A binder for this site has to cover greasy side chains while living with the charges around them. The target, a small coiled-coil protein from Alphaproteobacteria, presents two helical stretches and a connecting loop, with leucines, alanines and a phenylalanine lying between acidic residues and arginines. Nothing here was measured: every structure and every effect on binding is a prediction.

Target sequence: MLQLDKEQEAQFGLELATKRQEHADLDAAIHTLTQSQFADRMLVQRLKKRKLALKDRIVQLESFLLPDIIA

Starting minibinder: SNEAIKDLLQAIQIVAGLPPFKDSKELGEAVDELAKIIDEFVNSPPSEELKKKALEAVRKVKEIFKKMEVEEKDRRVAVKLASLLEEEIEEN

The 92-residue binder met the target through helix 1, a following loop and helix 4. Each variant was compared with the working design, the best so far, which was initially the starting sequence.

## Variant 1: D7Q

For D7Q, the predicted call was much worse. The binder's Asp7, in helix 1, had rested on the target's Leu43 and formed a salt bridge with Arg46, though it also lay near the like-charged Asp40. Glutamine removed the charge, and no reliable bound arrangement emerged. This design may have depended on that salt bridge.

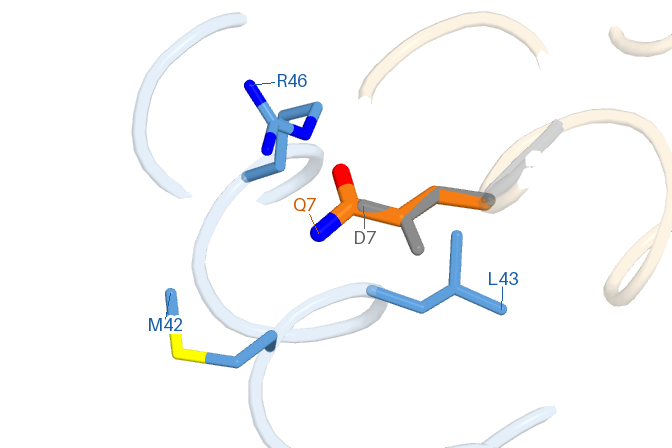
D7Q laid onto the earlier pose near target Met42, Leu43 and Arg46, with the old side chain gray, the new one orange and target residues blue. The close-ups each come from a single predicted structure, whose polar contacts are dashed; a bond that most other predictions lack is treated as absent in the text.

## Variant 2: A11V

Applied to the working design, A11V was predicted to disfavor binding strongly. Ala11, in binder helix 1, had nestled against the target's Leu33 and Leu43. With valine the complex could not be placed with confidence, suggesting too little room for a branched side chain.

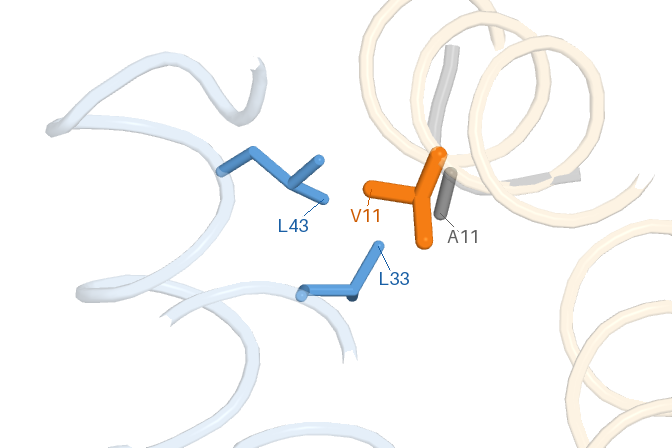
A11V laid onto the earlier pose beside target Leu33 and Leu43.

## Variant 3: E3A

E3A gave essentially no change in predicted binding. Glu3, early in binder helix 1, had made a salt bridge with the target's Arg46, which alanine only grazed. The pairing seemed dispensable, perhaps because the binder's Asp7 engaged the same arginine. Glu3 was kept.

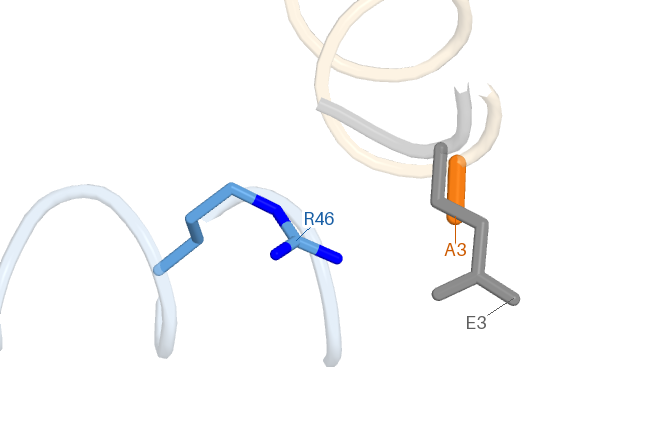
E3A and target Arg46.

## Variant 4: V77F

The change was V77F, and the binder's modelled hold became far looser. Val77, in binder helix 4, had lain against the target's Ala28 and Ala29. No trustworthy pose was found with phenylalanine. Alanines let helices approach closely, so a ring there would probably force them apart.

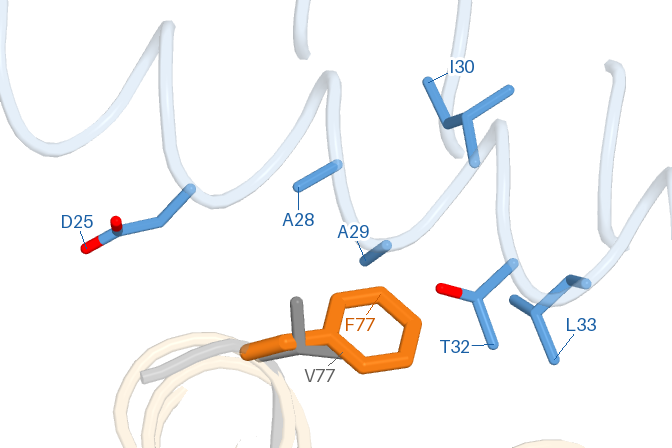
V77F laid onto the earlier pose near target Ala28, Ala29, Thr32 and Leu33.

## Variant 5: L18D

When L18D was modelled, it appeared to impair binding severely. The binder's loop residue Leu18 had leaned on the target's Ser36. Aspartate left the docking uncertain, possibly because it traded a long nonpolar side chain for a short, charged one that is costly to shield from water.

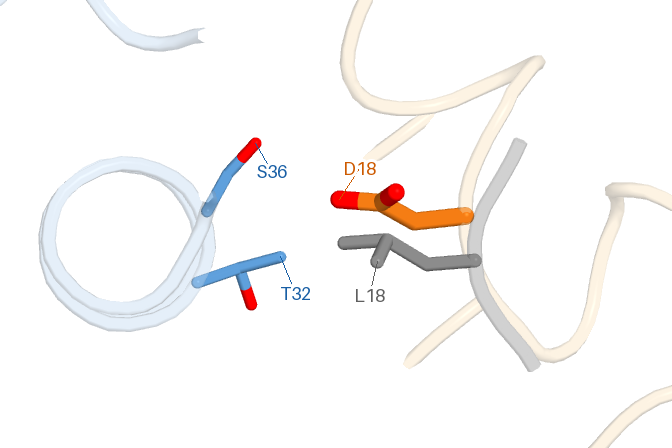
L18D with target Thr32 and Ser36.

## Variant 6: E88I

With E88I, binding was expected to be much poorer. Glu88, in binder helix 4, had formed a salt bridge with the target's Arg50. Isoleucine cannot pair with a charge, and the variant had no dependable bound structure. The starting design may have needed this attraction.

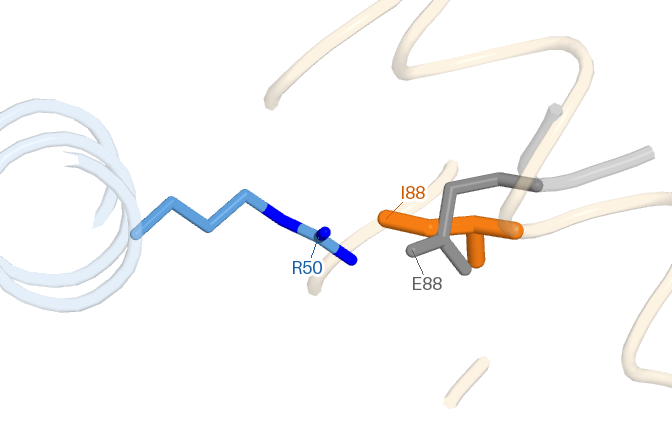
E88I and target Arg50.

## Variant 7: A11P

The computed verdict on A11P was far worse. The fit of binder Ala11 against target Leu33 and Leu43 gave way to an unresolved complex. Proline lacks the backbone hydrogen that a helix needs, so it may have distorted helix 1 as well as crowding the leucines.

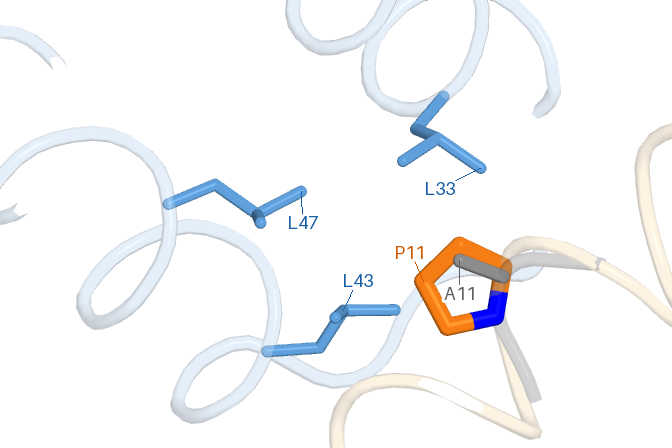
A11P laid onto the earlier pose near target Leu33, Leu43 and Leu47.

## Variant 8: L18V

In the working design, L18V weighed heavily against predicted binding. Valine kept the binder's loop position nonpolar, but the contact with target Ser36 was not replaced by any credible docking. Together with the aspartate result, this suggested that leucine's reach mattered as well as its greasiness.

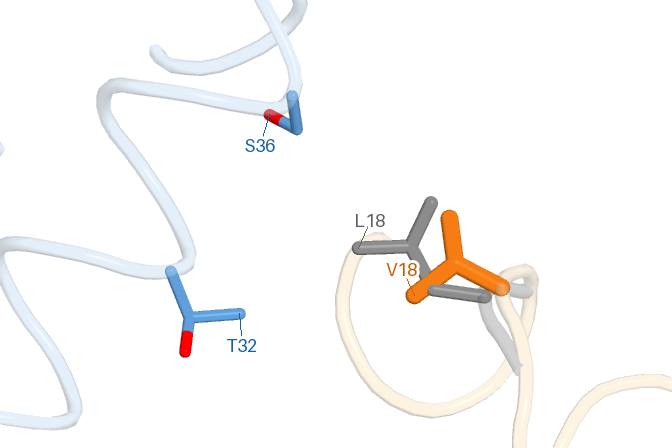
L18V laid onto the earlier pose near target Thr32 and Ser36.

## Variant 9: K80I

K80I made a much better predicted binder. Lys80, in binder helix 4, had lain against the target's Glu22 and Asp25 without forming a salt bridge. Isoleucine kept both contacts and added target Leu26, while binder Glu3 settled against target Arg46. Despite its acidic neighbors, this position apparently offered more to a nonpolar side chain than to a positive charge. K80I joined the working design.

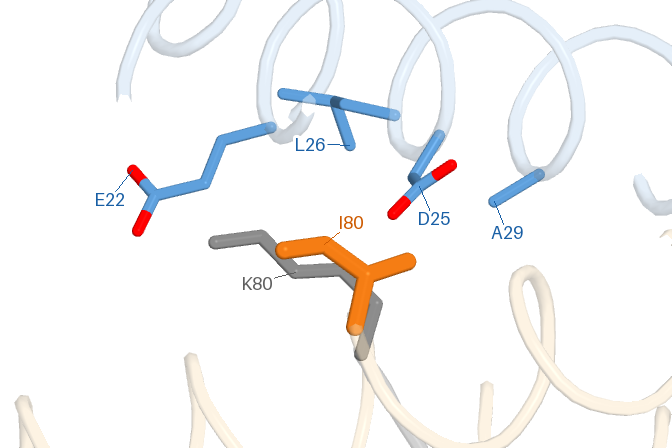
K80I with target Glu22, Asp25, Leu26 and Ala29.

## Variant 10: L18T

Changing the working design by L18T loosened its computed hold. The binder's Leu18 had by now touched both Ser36 and Phe38 of the target, whereas threonine reached only Phe38. Like aspartate and valine, it was probably too short to stand in for leucine.

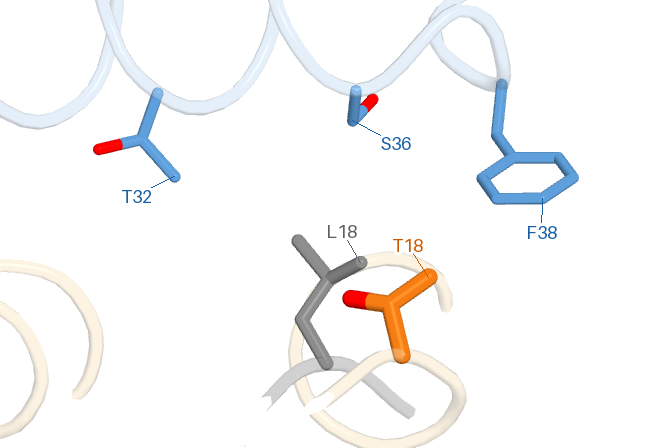
L18T with target Thr32, Ser36 and Phe38.

## Variant 11: A11K

Next modelled was A11K, which appeared to harm binding greatly. Where binder Ala11 had fitted against target Leu33 and Leu43, lysine brought length and charge, and no convincing complex formed. Valine, proline and lysine all exceed alanine in size, making limited space the simplest shared explanation.

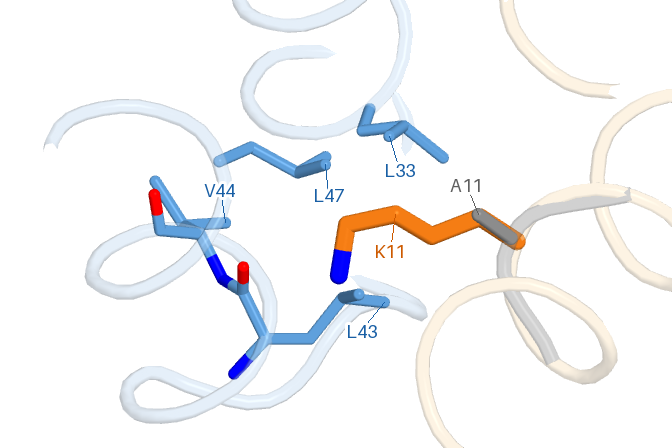
A11K laid onto the earlier pose near target Leu33, Leu43, Val44 and Leu47.

## Variant 12: I14Y

If I14Y was made, binding was predicted to be poorer. Ile14, in binder helix 1, had contacted the target's Leu33, Phe38 and Ala39. Tyrosine kept Phe38 but exchanged the others for Ser36.

Elsewhere, binder Leu8 gained target Leu43 and binder Gln10 gained target Phe38. However, the binder's Glu3, Leu18 and Ile80 lost their packing against the target's Arg46, Ser36 and Glu22, respectively. The ring seemed to shift the interface instead of filling isoleucine's niche.

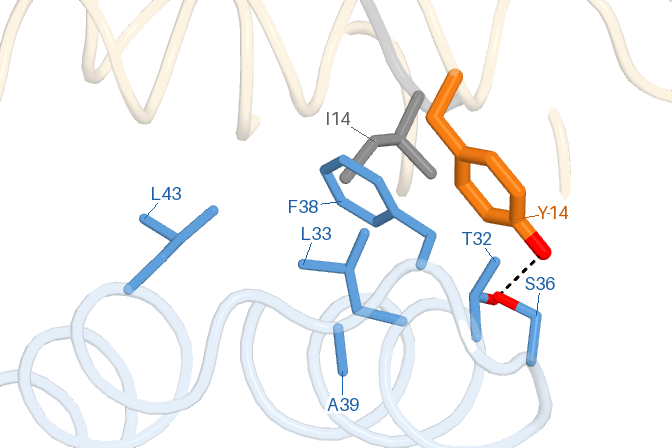
I14Y with target Leu33, Ser36, Phe38 and Ala39.

## Variant 13: D7E

For D7E, the prediction was no real difference. Glutamate at binder position 7 preserved aspartate's contacts with target Leu43 and Arg46, salt bridge included, and also reached Met42. Binder Ala4 took over from Glu3 beside target Arg46, and binder Leu81 gained target Leu33, while binder Ile80 lost target Leu26. These gains and losses may have cancelled, and Asp7 stayed.

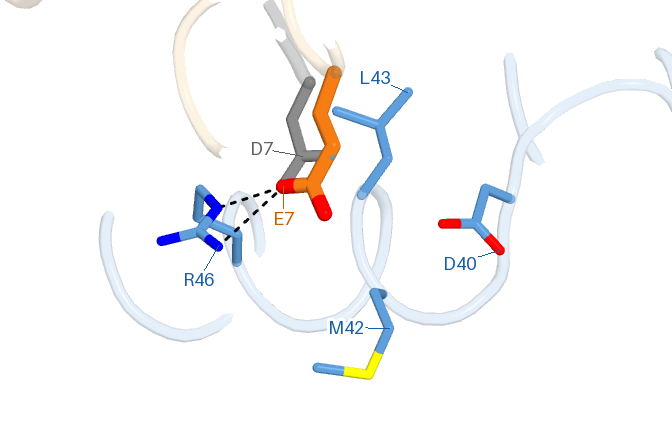
D7E with target Asp40, Met42, Leu43 and Arg46.

## Variant 14: E88I

Applied to the design carrying K80I, E88I was roughly neutral for predicted binding. Isoleucine lost binder Glu88's salt bridge with target Arg50 but still lay against that side chain. The mutation had been very costly earlier, so a firmer interface may have made the ion pair optional. It was not adopted.

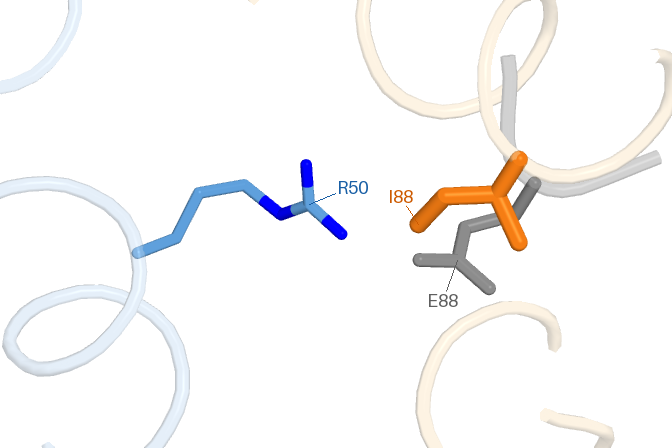
E88I beside target Arg50.

## Variant 15: D7Q

D7Q, now alongside K80I, gave a better predicted binder. Glutamine at binder position 7 stayed against target Leu43 and Arg46, with a hydrogen bond to Arg46 replacing the salt bridge. Binder Ala4 met that arginine as Glu3 lost both its packing and its ion pair there. Binder Leu81 gained target Leu33 and Leu47, although binder Ile80 lost target Leu26.

D7E had produced similar shifts without benefit, so the neutral amide or the added Leu47 contact may have made the difference. Given variant 1, giving up the charge seemed affordable only with Ile80 present. D7Q joined the working design.

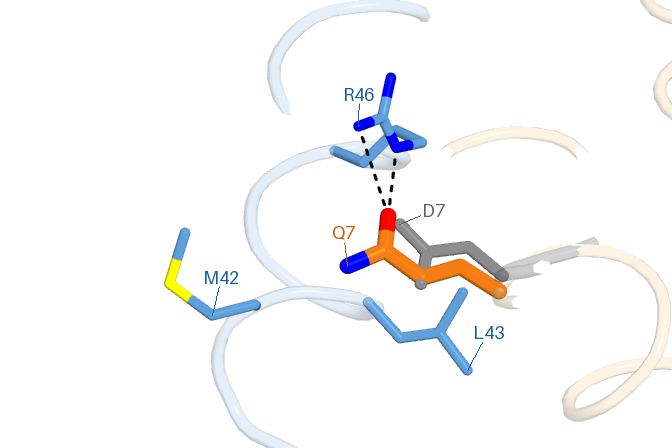
D7Q with target Met42, Leu43 and Arg46.

## Variant 16: V77F

The mutation was V77F, this time with K80I and D7Q present, and the expected hold was far looser. Binder Val77 had still rested on target Ala28 and Ala29, and phenylalanine again left the binding mode undetermined. Improvements elsewhere apparently could not make room for the ring.

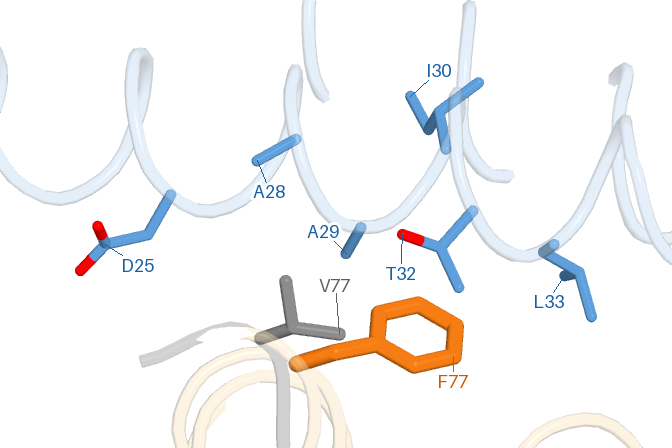
V77F with target Ala28, Ala29, Thr32 and Leu33.

## Variant 17: L81F

Modelling L81F suggested a large loss of binding. At this position in binder helix 4, phenylalanine touched the same target residues as leucine: Ala29, Leu33 and Leu47. The losses fell on helix 1, where Gln7, Ala11 and Ile14 no longer sat snugly against the target's Arg46, Leu43 and Leu33, respectively. The larger ring may have propped that helix away from the target.

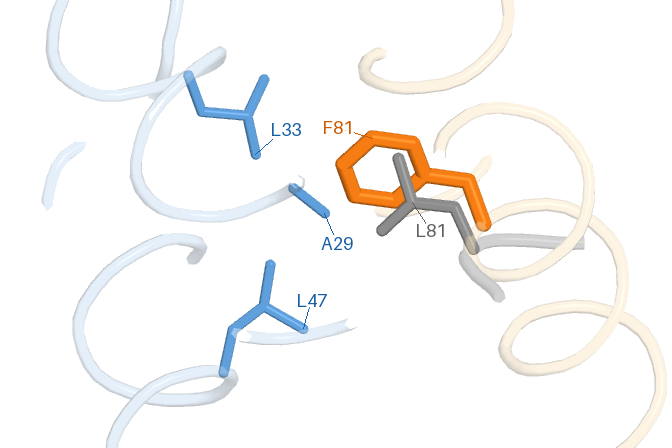
L81F with target Ala29, Leu33 and Leu47.

## What the target asks of a binder

The best design carried D7Q+K80I and was predicted to bind far better than the start, with a confidently modelled interface.

Final sequence: SNEAIKQLLQAIQIVAGLPPFKDSKELGEAVDELAKIIDEFVNSPPSEELKKKALEAVRKVKEIFKKMEVEEKDRRVAVILASLLEEEIEEN

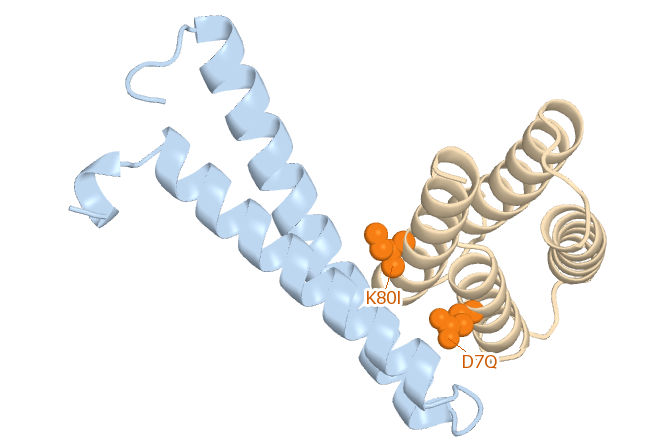
The final complex, with the target pale blue, the binder pale orange and side chains that differ from the start as orange spheres.

The predictions favor a closely fitted nonpolar center. On the binder, that means a small alanine at 11 against target Leu33 and Leu43, isoleucine at 14 against Leu33, Phe38 and Ala39, and a full-length leucine at 18 beside Ser36. In helix 4, they favor valine at 77 over target Ala28 and Ala29, leucine at 81 against Ala29, Leu33 and Leu47, and isoleucine instead of lysine at 80, even beside Glu22 and Asp25.

Around this center, they favor glutamine at binder position 7, hydrogen bonded to target Arg46, provided Ile80 is present. The final binder also paired Arg76 with target Asp25 and Glu87 with target Arg50, though neither binder residue was varied. Its Glu3 appeared dispensable, and Glu88 became so after K80I.

The predictions argue against larger side chains at binder position 11, aromatic rings at 14, 77 and 81, and shorter residues at 18. They also caution against removing the charges at 7 and 88 before the rest of the interface is secure.